User: The target is the ankyrin repeat-containing domain from Aphanomyces, and the binder is a 66-residue minibinder.
Target sequence: MAAAKAVLVLPSLVRDVTQFQDGLTEELAIMLHVFHSRTFAHDEAKAAGLLEALQCHHTNSYLAQYLGCRPGGIDSRHVDAAAQMGYMETVEYLCASGFPLSMFALPKAAAAGHVDVVQFVFHHVDRHPQSARIAMNHASHAGHLAVVQFLYEHRLEELTIVPIVCAANAGQHNVEMYLRSRFQGGVEE
Starting binder, the first baseline: MSEKEKEERLKIVDEYAKDVHGLMDLEKERLAKMGHDGAANQKRKDLRKAKFTFDAAIFLIKKRIQ

The two are predicted to dock like this:
């Protein structure tokens, strides 16, 4: 009785879908989800897997051997993956070896909460307001207060409501409170 | 939802989308300076797919608001 089973499941599915009827909150979550998890993830998952297999958390020795044997096996996707994974020494090594970070490295490192990588990328890639705004939104949604504080203190533009909404949507109370104390208050301490 | 609220939500979506498109344009510019080997061409293809997926999501989000 396949039809009877399908009918019994559909009301539960409808309820699951309708609990995402919080408009702007859901829309920002969908945009952040698409940014992080869609087509980019397939290529970067393979790059991340290689870095893990080469134990880049612990040492660059196997990566150095790999690069010596297969110089075409590494590209900017691996640098971006290292940044997202927080492998700071690997990011430095690959950048010094001539592999550039992409324009997405800052938002990805910020979303992952790796403040040392964020600081490195922020000072070593052309500073663009759109990159910093996206990074702030993503770090705010993810609840990475240290990253949010760094991006705010080095901001190129005044704070907007958007990262506050991102934090509130994700239930990131500490980030929301921090940013609200800086927003519309405007007064220097 | 009021027309004022719809307008404000659409503005926020447009501003976020503008930032993401700007970043994609910068990456496209960076990739344009690379050669045409297989790795470089794959990254160009990945960026086109990412833009298409993102634009579809923005379209659907705007439809939800309106």
């Amino acid at each position: 009785m396949a039809a009877a089973k399908a009918v019994l499941v559909l009301p539960s599915l409808v309820r699951d879908v309708t609990q995402f009827q919080d408009g702007l909150t859901e829309e920002l979550a969908i945009m952040l989800h698409v940014f992080h998890s869609r087509t980019f993830a397939h290529d970067e998952a393979k790059a991340a897997g290689l870095l893990e297999a080469l134990q880049c958390h612990h040492t660059n020795s196997y990566l150095a051997q790999y690069l010596g044997c297969r110089p075409g096996g590494i590209d900017s996707r691996h640098v971006d993956a290292a940044a997202q994974m927080g492998y700071m020494e690997t990011v430095e090594y690959l950048c010094a070896s001539g592999f550039p970070l992409s324009m997405f490295a800052l938002p990805k490192a910020a979303a992952a909460g790796h403040v040392d990588v964020v600081q490195f990328v922020f000072h070593h890639v052309d500073r663009h307001p759109q990159s910093a705004r996206i990074a702030m939104n993503h770090a705010s949604h993810a609840g990475h207060l240290a990253v949010v504080q760094f991006l705010y203190e080095h901001r190129l533009e005044e704070l907007t409501i958007v990262p506050i909404v991102c934090a509130a949507n994700a239930g990131q109370h500490n980030v929301e409170m921090y940013l609200r104390s800086r927003f519309q208050g405007g007064v220097e301490e | 939802m009021s027309e004022k609220e719809k307008e404000e939500r659409l503005k926020i979506v447009d501003e976020y989308a503008k930032d993401v498109h700007g970043l994609m344009d910068l990456e496209k510019e960076r990739l344009a300076k690379m050669g045409h080997d297989g790795a470089a061409n794959q990254k160009r293809k990945d960026l086109r797919k990412a833009k298409f997926t993102f634009d579809a999501a923005i379209f659907l989000i705007k439809k939800r608001i309106q």
Every structure here is computed, and "better" or "poorer" reflects predicted interface scores, not affinities measured in a laboratory. The first mutant carries two edits: Ile12Val in helix 1 and Arg64Tyr near the end of helix 2. How does it compare with the baseline?

Advisor: It is a far poorer predicted binder, so the baseline stays as it is. In the baseline, the binder's Ile12 packs against target Leu24, while its Arg64 forms a salt bridge with target Glu26 and hydrogen-bonds to the backbone of target Phe20. The mutant has no reliably predicted placement on the target, so its new contacts can't be read. Ile12Val is a small trim of a greasy side chain. Arg64Tyr removes a positive charge that faced an acid, which is probably the costlier change, though the pair was not separated.

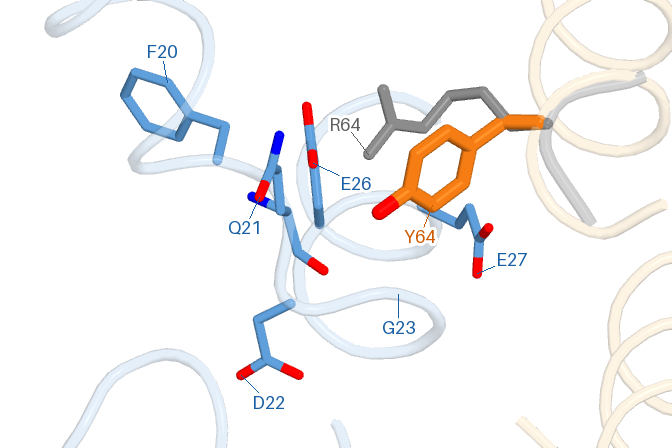
Arg64Tyr laid onto the earlier design's pose, with the old side chain in gray, the new one in orange and target residues including Phe20, Glu26 and Glu27 in blue. Each close-up shows one of several predicted models, with close polar atoms joined by dashes; a bond that most other predictions lack is treated as absent in the text.

User: Next, Tyr16Phe in the middle of helix 1, together with Asp37Gly in the loop between the helices. What happens?

Advisor: This mutant is also a far poorer predicted binder, and neither edit is kept. Tyr16 of the baseline packs on target Met31 and hydrogen-bonds to target His138; Asp37 has no steady contact with the target. Phenylalanine keeps the aromatic ring but lacks the hydroxyl, so losing that hydrogen bond may matter. Glycine could also loosen the loop, and since the model doesn't settle on a trustworthy pose, the two effects can't be told apart.

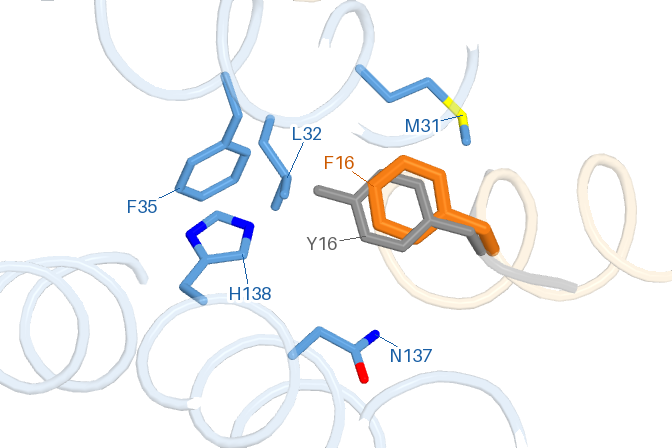
Tyr16Phe laid onto the earlier design's pose, near target Met31, Leu32, Phe35 and His138.

User: What about Lys43Ser and Thr53Asp, both in helix 2?

Advisor: That mutant is a better predicted binder than the baseline, and both edits are carried forward. Lys43 packed on target Arg77, and Ser43 has no steady contact there. Thr53 packed on target Arg38; Asp53 still does, and adds a salt bridge to it. An acid facing an arginine is a plausible source of the gain, but the edits came together, so Lys43Ser may contribute too. Elsewhere, the binder's Ile12 moves from target Leu24 to Leu28, and its Asp46 now packs on target His42.

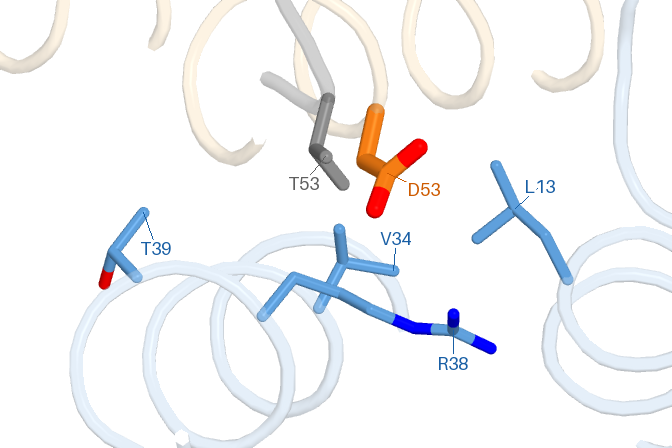
Thr53Asp beside target Arg38, with Leu13, Val34 and Thr39 nearby.

User: On that new baseline, a single edit: Glu27Pro, well inside helix 1.

Advisor: The result is a far poorer predicted binder, and Glu27 stays. The binder's Glu27 packs on target Ser102, Met103 and Phe104, and its side chain hydrogen-bonds to the backbone of Met103. With proline, the predicted complex is no longer dependable. Proline has no acid group to make that hydrogen bond and tends to disrupt the middle of a helix, so either loss could be responsible. Because this edit was made alone, the drop belongs to it.

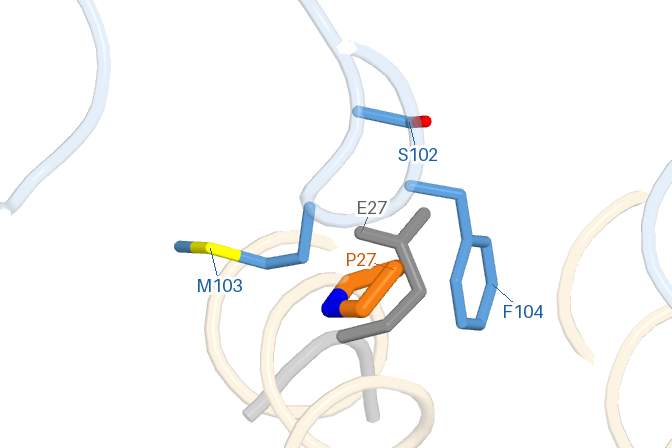
Glu27Pro laid onto the earlier design's pose, facing target Ser102, Met103 and Phe104.

User: Now Arg9Ile, early in helix 1, with Leu60His in helix 2.

Advisor: The pair makes a poorer predicted binder, though the fall is not among the large ones, and the baseline is unchanged. Arg9 had packed on target Leu24, hydrogen-bonded to the backbone of target Gly23 and formed a salt bridge with target Glu27. Ile9 keeps only the packing on Leu24. Leu60 had packed on target Val14 and Val17, whereas His60 makes only slight contact with target Glu27. The binder's Arg64 picks up a salt bridge with that same Glu27, which doesn't make up the difference. Losing a charged partner for Glu27 is a likely part of the cost, but Leu60His gives up greasy packing as well.

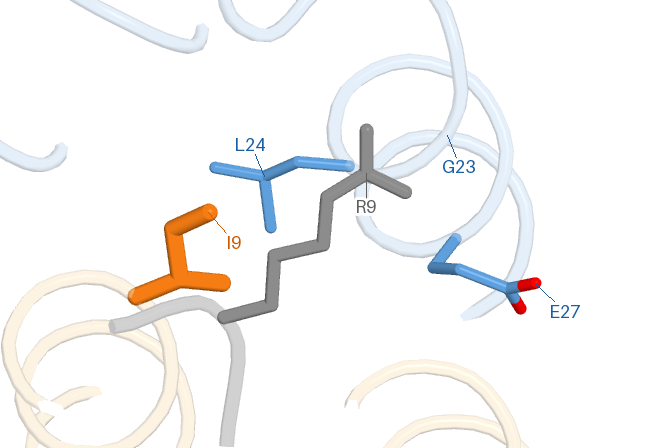
Arg9Ile beside target Gly23, Leu24 and Glu27.

User: Tyr16 comes up again, this time as Tyr16Lys, paired with Phe59Arg in helix 2. Does lysine do any better there?

Advisor: No, this is a far poorer predicted binder, and the baseline holds. Tyr16 now packs on target Met31 and Leu32 and keeps its hydrogen bond to His138; Phe59 has no steady target contact. The mutant gives no pose solid enough to interpret. Lysine is flexible and charged, with no aromatic ring to lay against those greasy residues, which probably counts against it. Phe59Arg can't be cleared of blame, as it was not tried alone.

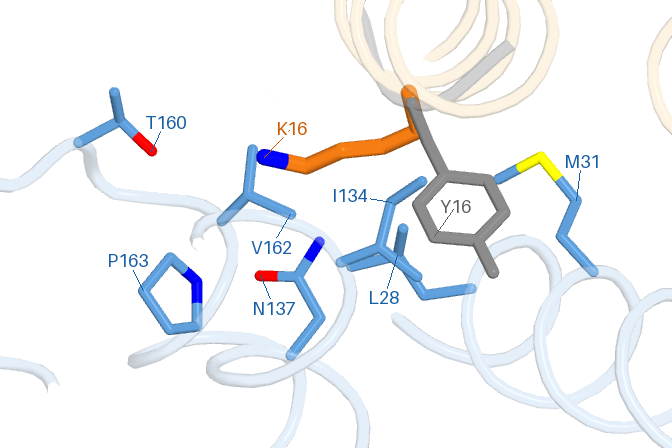
Tyr16Lys laid onto the earlier design's pose, near target Leu28, Met31, Ile134 and Val162.

User: The next mutant puts greasy side chains at two charged positions in helix 1: Arg9Ile and Glu27Leu.

Advisor: It is a far poorer predicted binder, and both charged residues remain in the baseline. Arg9 stands to lose its salt bridge to target Glu27 and its hydrogen bond to the backbone of Gly23. The binder's own Glu27 stands to lose its hydrogen bond to the backbone of Met103. No convincing pose is predicted, so any replacement contacts are unknown. Leucine could in principle pack on Met103 and Phe104, but it can't replace the polar interaction, a loss it shares with proline at this position.

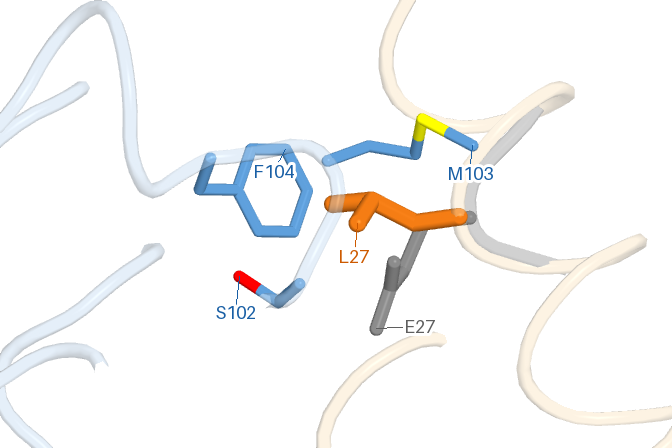
Glu27Leu laid onto the earlier design's pose, near target Ser102, Met103 and Phe104.

User: What do Glu8Leu in helix 1 and Phe59Pro in helix 2 do together?

Advisor: Together they give a better predicted binder, and both join the baseline. Neither position has a steady contact with the target, before or after. The changes appear elsewhere: the binder's Phe54 gains packing on target Met31, while Ile58 loses its contact with Met31 and Asp19 loses one with Gln130. That mixed exchange doesn't explain the improvement, and nothing shows which edit matters more. It does show that a proline in a helix is not automatically harmful in these predictions.

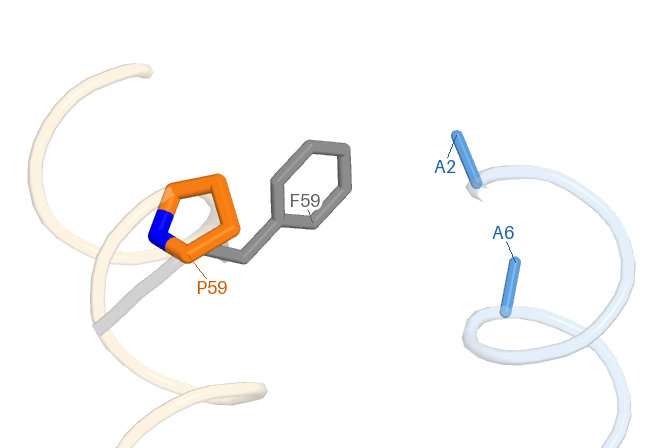
Phe59Pro, with target Ala2 and Ala6 the nearest residues drawn.

User: From this updated baseline, the next edits are Leu23Phe in helix 1 and Arg64Gln in helix 2.

Advisor: That mutant is a far poorer predicted binder, and neither edit is kept. Leu23 packs on target Met103, Phe104, Ser131 and Ile134, while Arg64 packs on target Ile30. The mutant's placement is too uncertain to show what either new residue touches. Phenylalanine is bulkier than leucine and may not fit among so many neighbors. Glutamine also removes the positive charge of Arg64, so the blame stays shared.

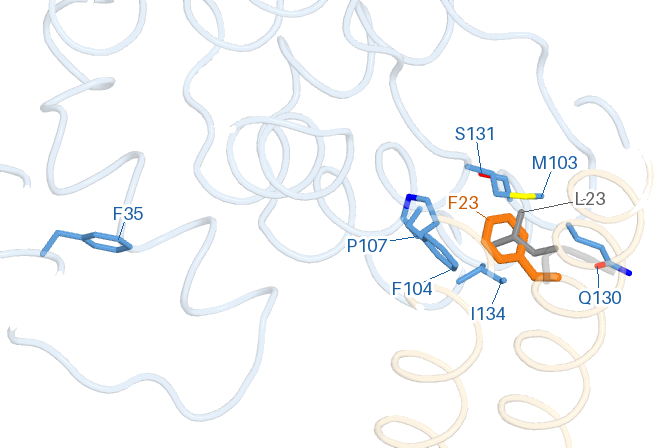
Leu23Phe in the group formed by target Met103, Phe104, Ser131 and Ile134.

User: Leu23Phe returns, now with Leu26Val, also in helix 1. Does the different partner change the picture?

Advisor: It doesn't: this too is a far poorer predicted binder, and the baseline is untouched. Leu23 has the same four target neighbors as before, and Leu26 packs on target Met103 and His128. Again there is no pose to rely on. Two failures with different partners make excess bulk at position 23 a reasonable suspect, but valine is also smaller than leucine at position 26, and Leu23Phe was never tested alone.

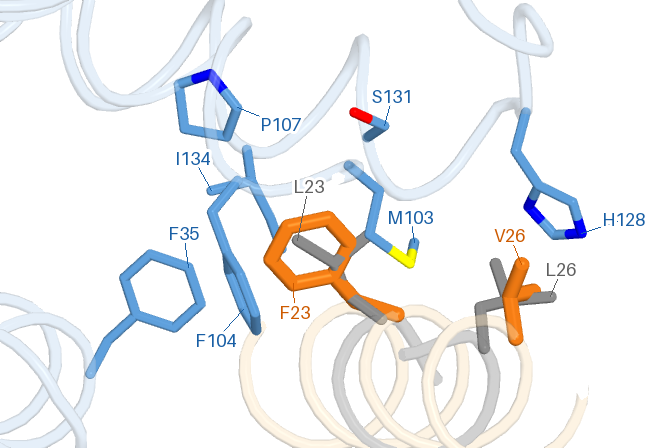
Leu23Phe and Leu26Val near target Met103, Phe104, His128 and Ile134.

User: Then a single edit near the end of helix 2, Ile61Ser. What does a small polar residue do there?

Advisor: It makes a better predicted binder, and Ser61 is carried forward. Surprisingly, Ser61 packs on the same three target residues as Ile61 did: Glu27, Ile30 and Met31. Around it, the binder's Phe54 gains packing on target Val34, Asp19 regains Gln130, and Val13 trades Met31 for target Glu27. One possible reason is that a small polar side chain sits more comfortably beside the acidic Glu27. The contacts alone don't prove that, but the gain does belong to this edit.

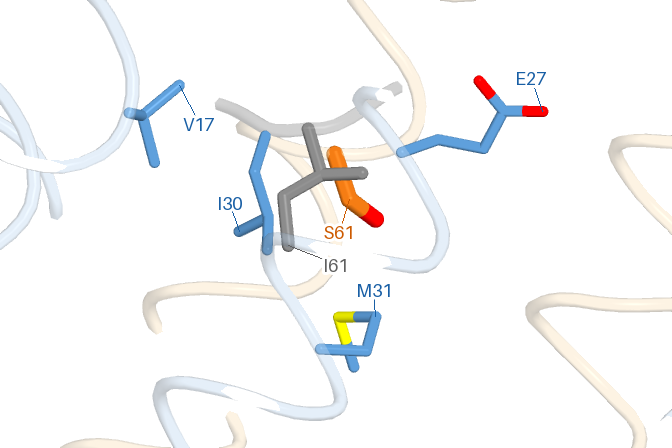
Ile61Ser beside target Glu27, Ile30 and Met31, with Val17 nearby.

User: Now two serines around the turn: Asp37Ser in the loop and Ala39Ser at the start of helix 2.

Advisor: This mutant is about as good a predicted binder as the baseline, so the baseline doesn't change. Position 37 has no steady target contact with either residue. Ala39 packs on target Asp75, and Ser39 hydrogen-bonds to it instead. Swapping a packing contact for a polar one seems to bring no net gain here.

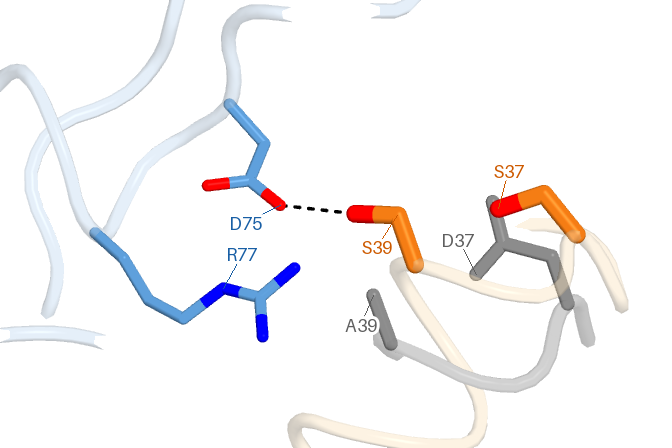
Asp37Ser and Ala39Ser near target Asp75 and Arg77.

User: A third replacement for Tyr16: Tyr16His, with Leu47Ile in helix 2.

Advisor: The mutant is a far poorer predicted binder, and Tyr16 and Leu47 both stay. Tyr16 in the current baseline packs on target Leu28, Met31, Leu32 and Ile134 and hydrogen-bonds to His138. His16 keeps only the Ile134 contact. Ile47 hardly reaches target Phe104, on which Leu47 packs. Other contacts go as well: the binder's Arg9 loses its hydrogen bond to the backbone of Leu24, Leu26 its packing on Met103, and Asp53 its salt bridge with Arg38. Histidine is smaller and more polar than tyrosine, so it probably fills this greasy site less well, but Leu47Ile may share the cost.

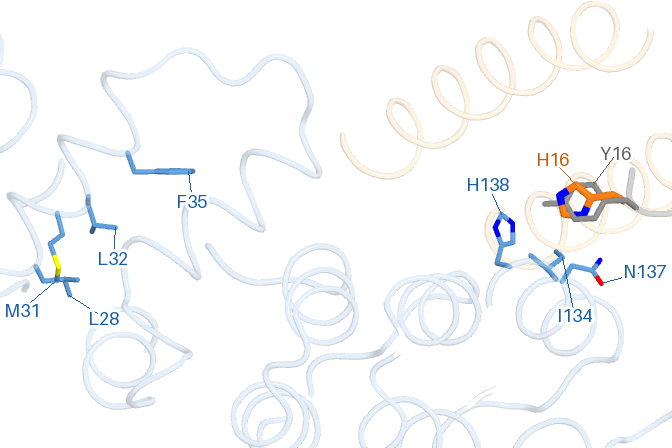
Tyr16His near target Leu28, Met31, Leu32, Ile134 and His138.

User: What about Arg30Val on its own, toward the end of helix 1?

Advisor: It is a far poorer predicted binder, and Arg30 is retained. Arg30 packs on target Ser102 and Met103; Val30 only grazes Met103, and the whole predicted pose shifts. The binder's Arg9 loses its hydrogen bond to the backbone of Leu24, while Ile12 and Tyr16 both lose packing on Leu28. Valine is much shorter than arginine, which probably explains the lost local contact.

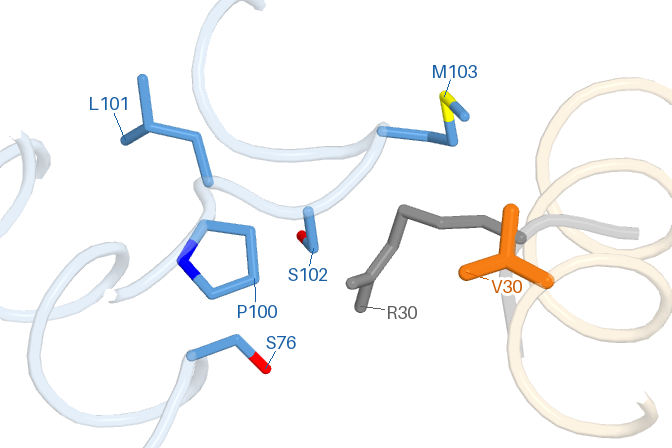
Arg30Val near target Ser76, Ser102 and Met103.

User: Arg9 and Glu27 are now changed together again, as Arg9Tyr and Glu27Val.

Advisor: This is a far poorer predicted binder, and the baseline keeps both. Arg9 packs on target Leu24 and Glu27, forms a salt bridge with that Glu27 and hydrogen-bonds to the backbone of Leu24. The binder's Glu27 still packs on Ser102, Met103 and Phe104 and hydrogen-bonds to the backbone of Met103. No dependable pose emerges for the mutant. Neither new side chain carries the charge it replaces, a plausible common cause, though the pair can't be divided.

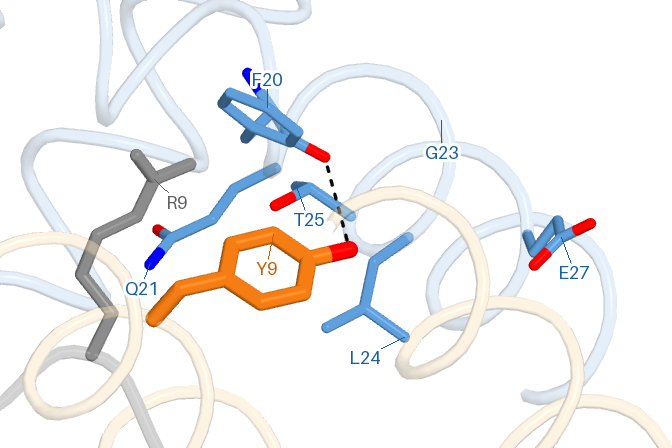
Arg9Tyr near target Phe20, Gly23, Leu24 and Glu27.

User: Ala39Ser was paired with Asp37Ser earlier. How does it do alone?

Advisor: Alone, it yields a far poorer predicted binder, so Ala39 stays. Ser39 has no steady target contact, whereas Ala39 packs on target Asp75. The pose shifts: the binder's Arg9 gives up its salt bridge with target Glu27 and its hydrogen bond to the backbone of Leu24 for a hydrogen bond to Asn169, and Ile12 leaves Leu28 for Val165. The contacts don't explain why such a small edit moves the binder here but not alongside Asp37Ser, so this result calls for caution.

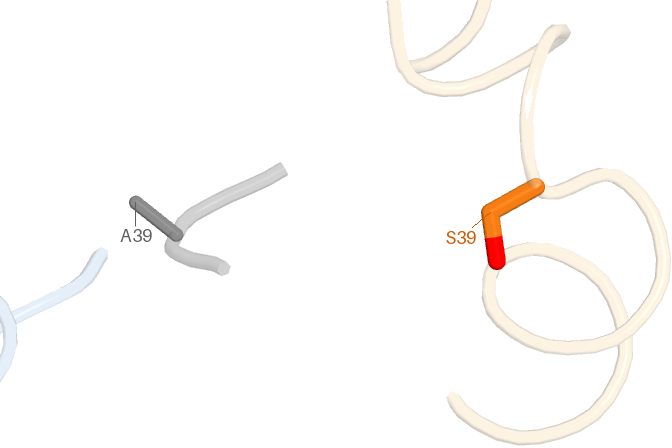
Ala39Ser, with the earlier binder laid onto the new pose and no target residue close enough to be drawn.

User: And Ile65Met, a single edit at the next-to-last residue?

Advisor: It is a poorer predicted binder, and Ile65 remains. Both Ile65 and Met65 pack on target Glu27. Nearby, the binder's Ser61 gains a hydrogen bond to the backbone of Glu27 but loses its packing on Glu27 and Ile30. Methionine is more flexible than isoleucine, which may make it a less settled neighbor, but the contacts give no firm explanation.

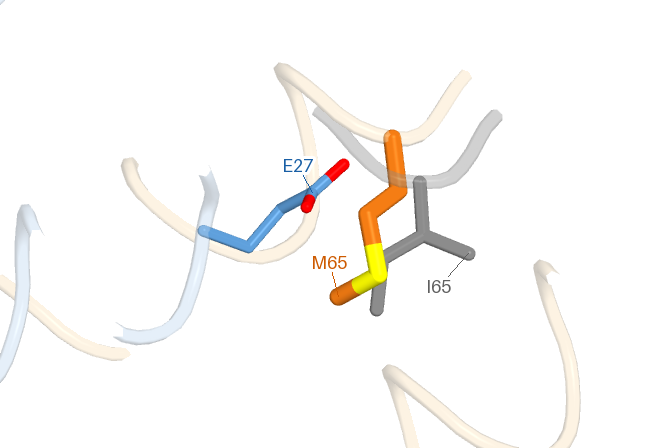
Ile65Met beside target Glu27.

User: Which design ends up as the overall best, and how does it differ from the start?

Advisor: The best is the baseline reached with Ile61Ser. It carries Glu8Leu, Lys43Ser, Thr53Asp, Phe59Pro and Ile61Ser, and is a far better predicted binder than the starting design, with a confidently predicted interface.
Final binder: MSEKEKELRLKIVDEYAKDVHGLMDLEKERLAKMGHDGAANQSRKDLRKAKFDFDAAIPLSKKRIQ

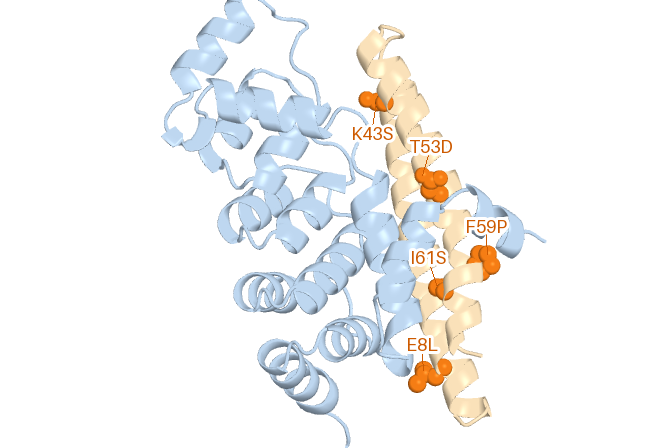
The whole final complex, with the target in pale blue, the binder in pale orange and the side chains that differ from the start as orange spheres.

User: So what does this target want from a binder?

Advisor: The predictions favor a helix 1 that mixes greasy and charged side chains. Tyr16 is central: Phe, Lys and His each accompany a large drop, which suggests that both its ring and its hydroxyl are useful, though every one of those edits had a partner. Leu23 fits a greasy pocket around target Phe104 and Ile134, where phenylalanine is best avoided. At position 27, an acid that can reach the backbone of Met103 is favored; proline fails there by itself, and leucine and valine fail in pairs. Arg30 is also worth keeping, since valine alone costs a great deal.

Charges should face their opposites. Arg9 opposite target Glu27 and Arg64 opposite target Glu26 look valuable, though they were only ever changed alongside other residues. In helix 2, an acid at position 53 suits target Arg38, with some credit possibly due to Lys43Ser. Serine is favored at position 61 and isoleucine over methionine at 65, while Ala39 is safest left alone given its conflicting results. Leu8 and Pro59 helped as a pair without touching the target steadily, so contacts are not the whole story. Above all, the predictions warn against trading a charged or hydrogen-bonding residue for a merely greasy one where it already has a partner on the target.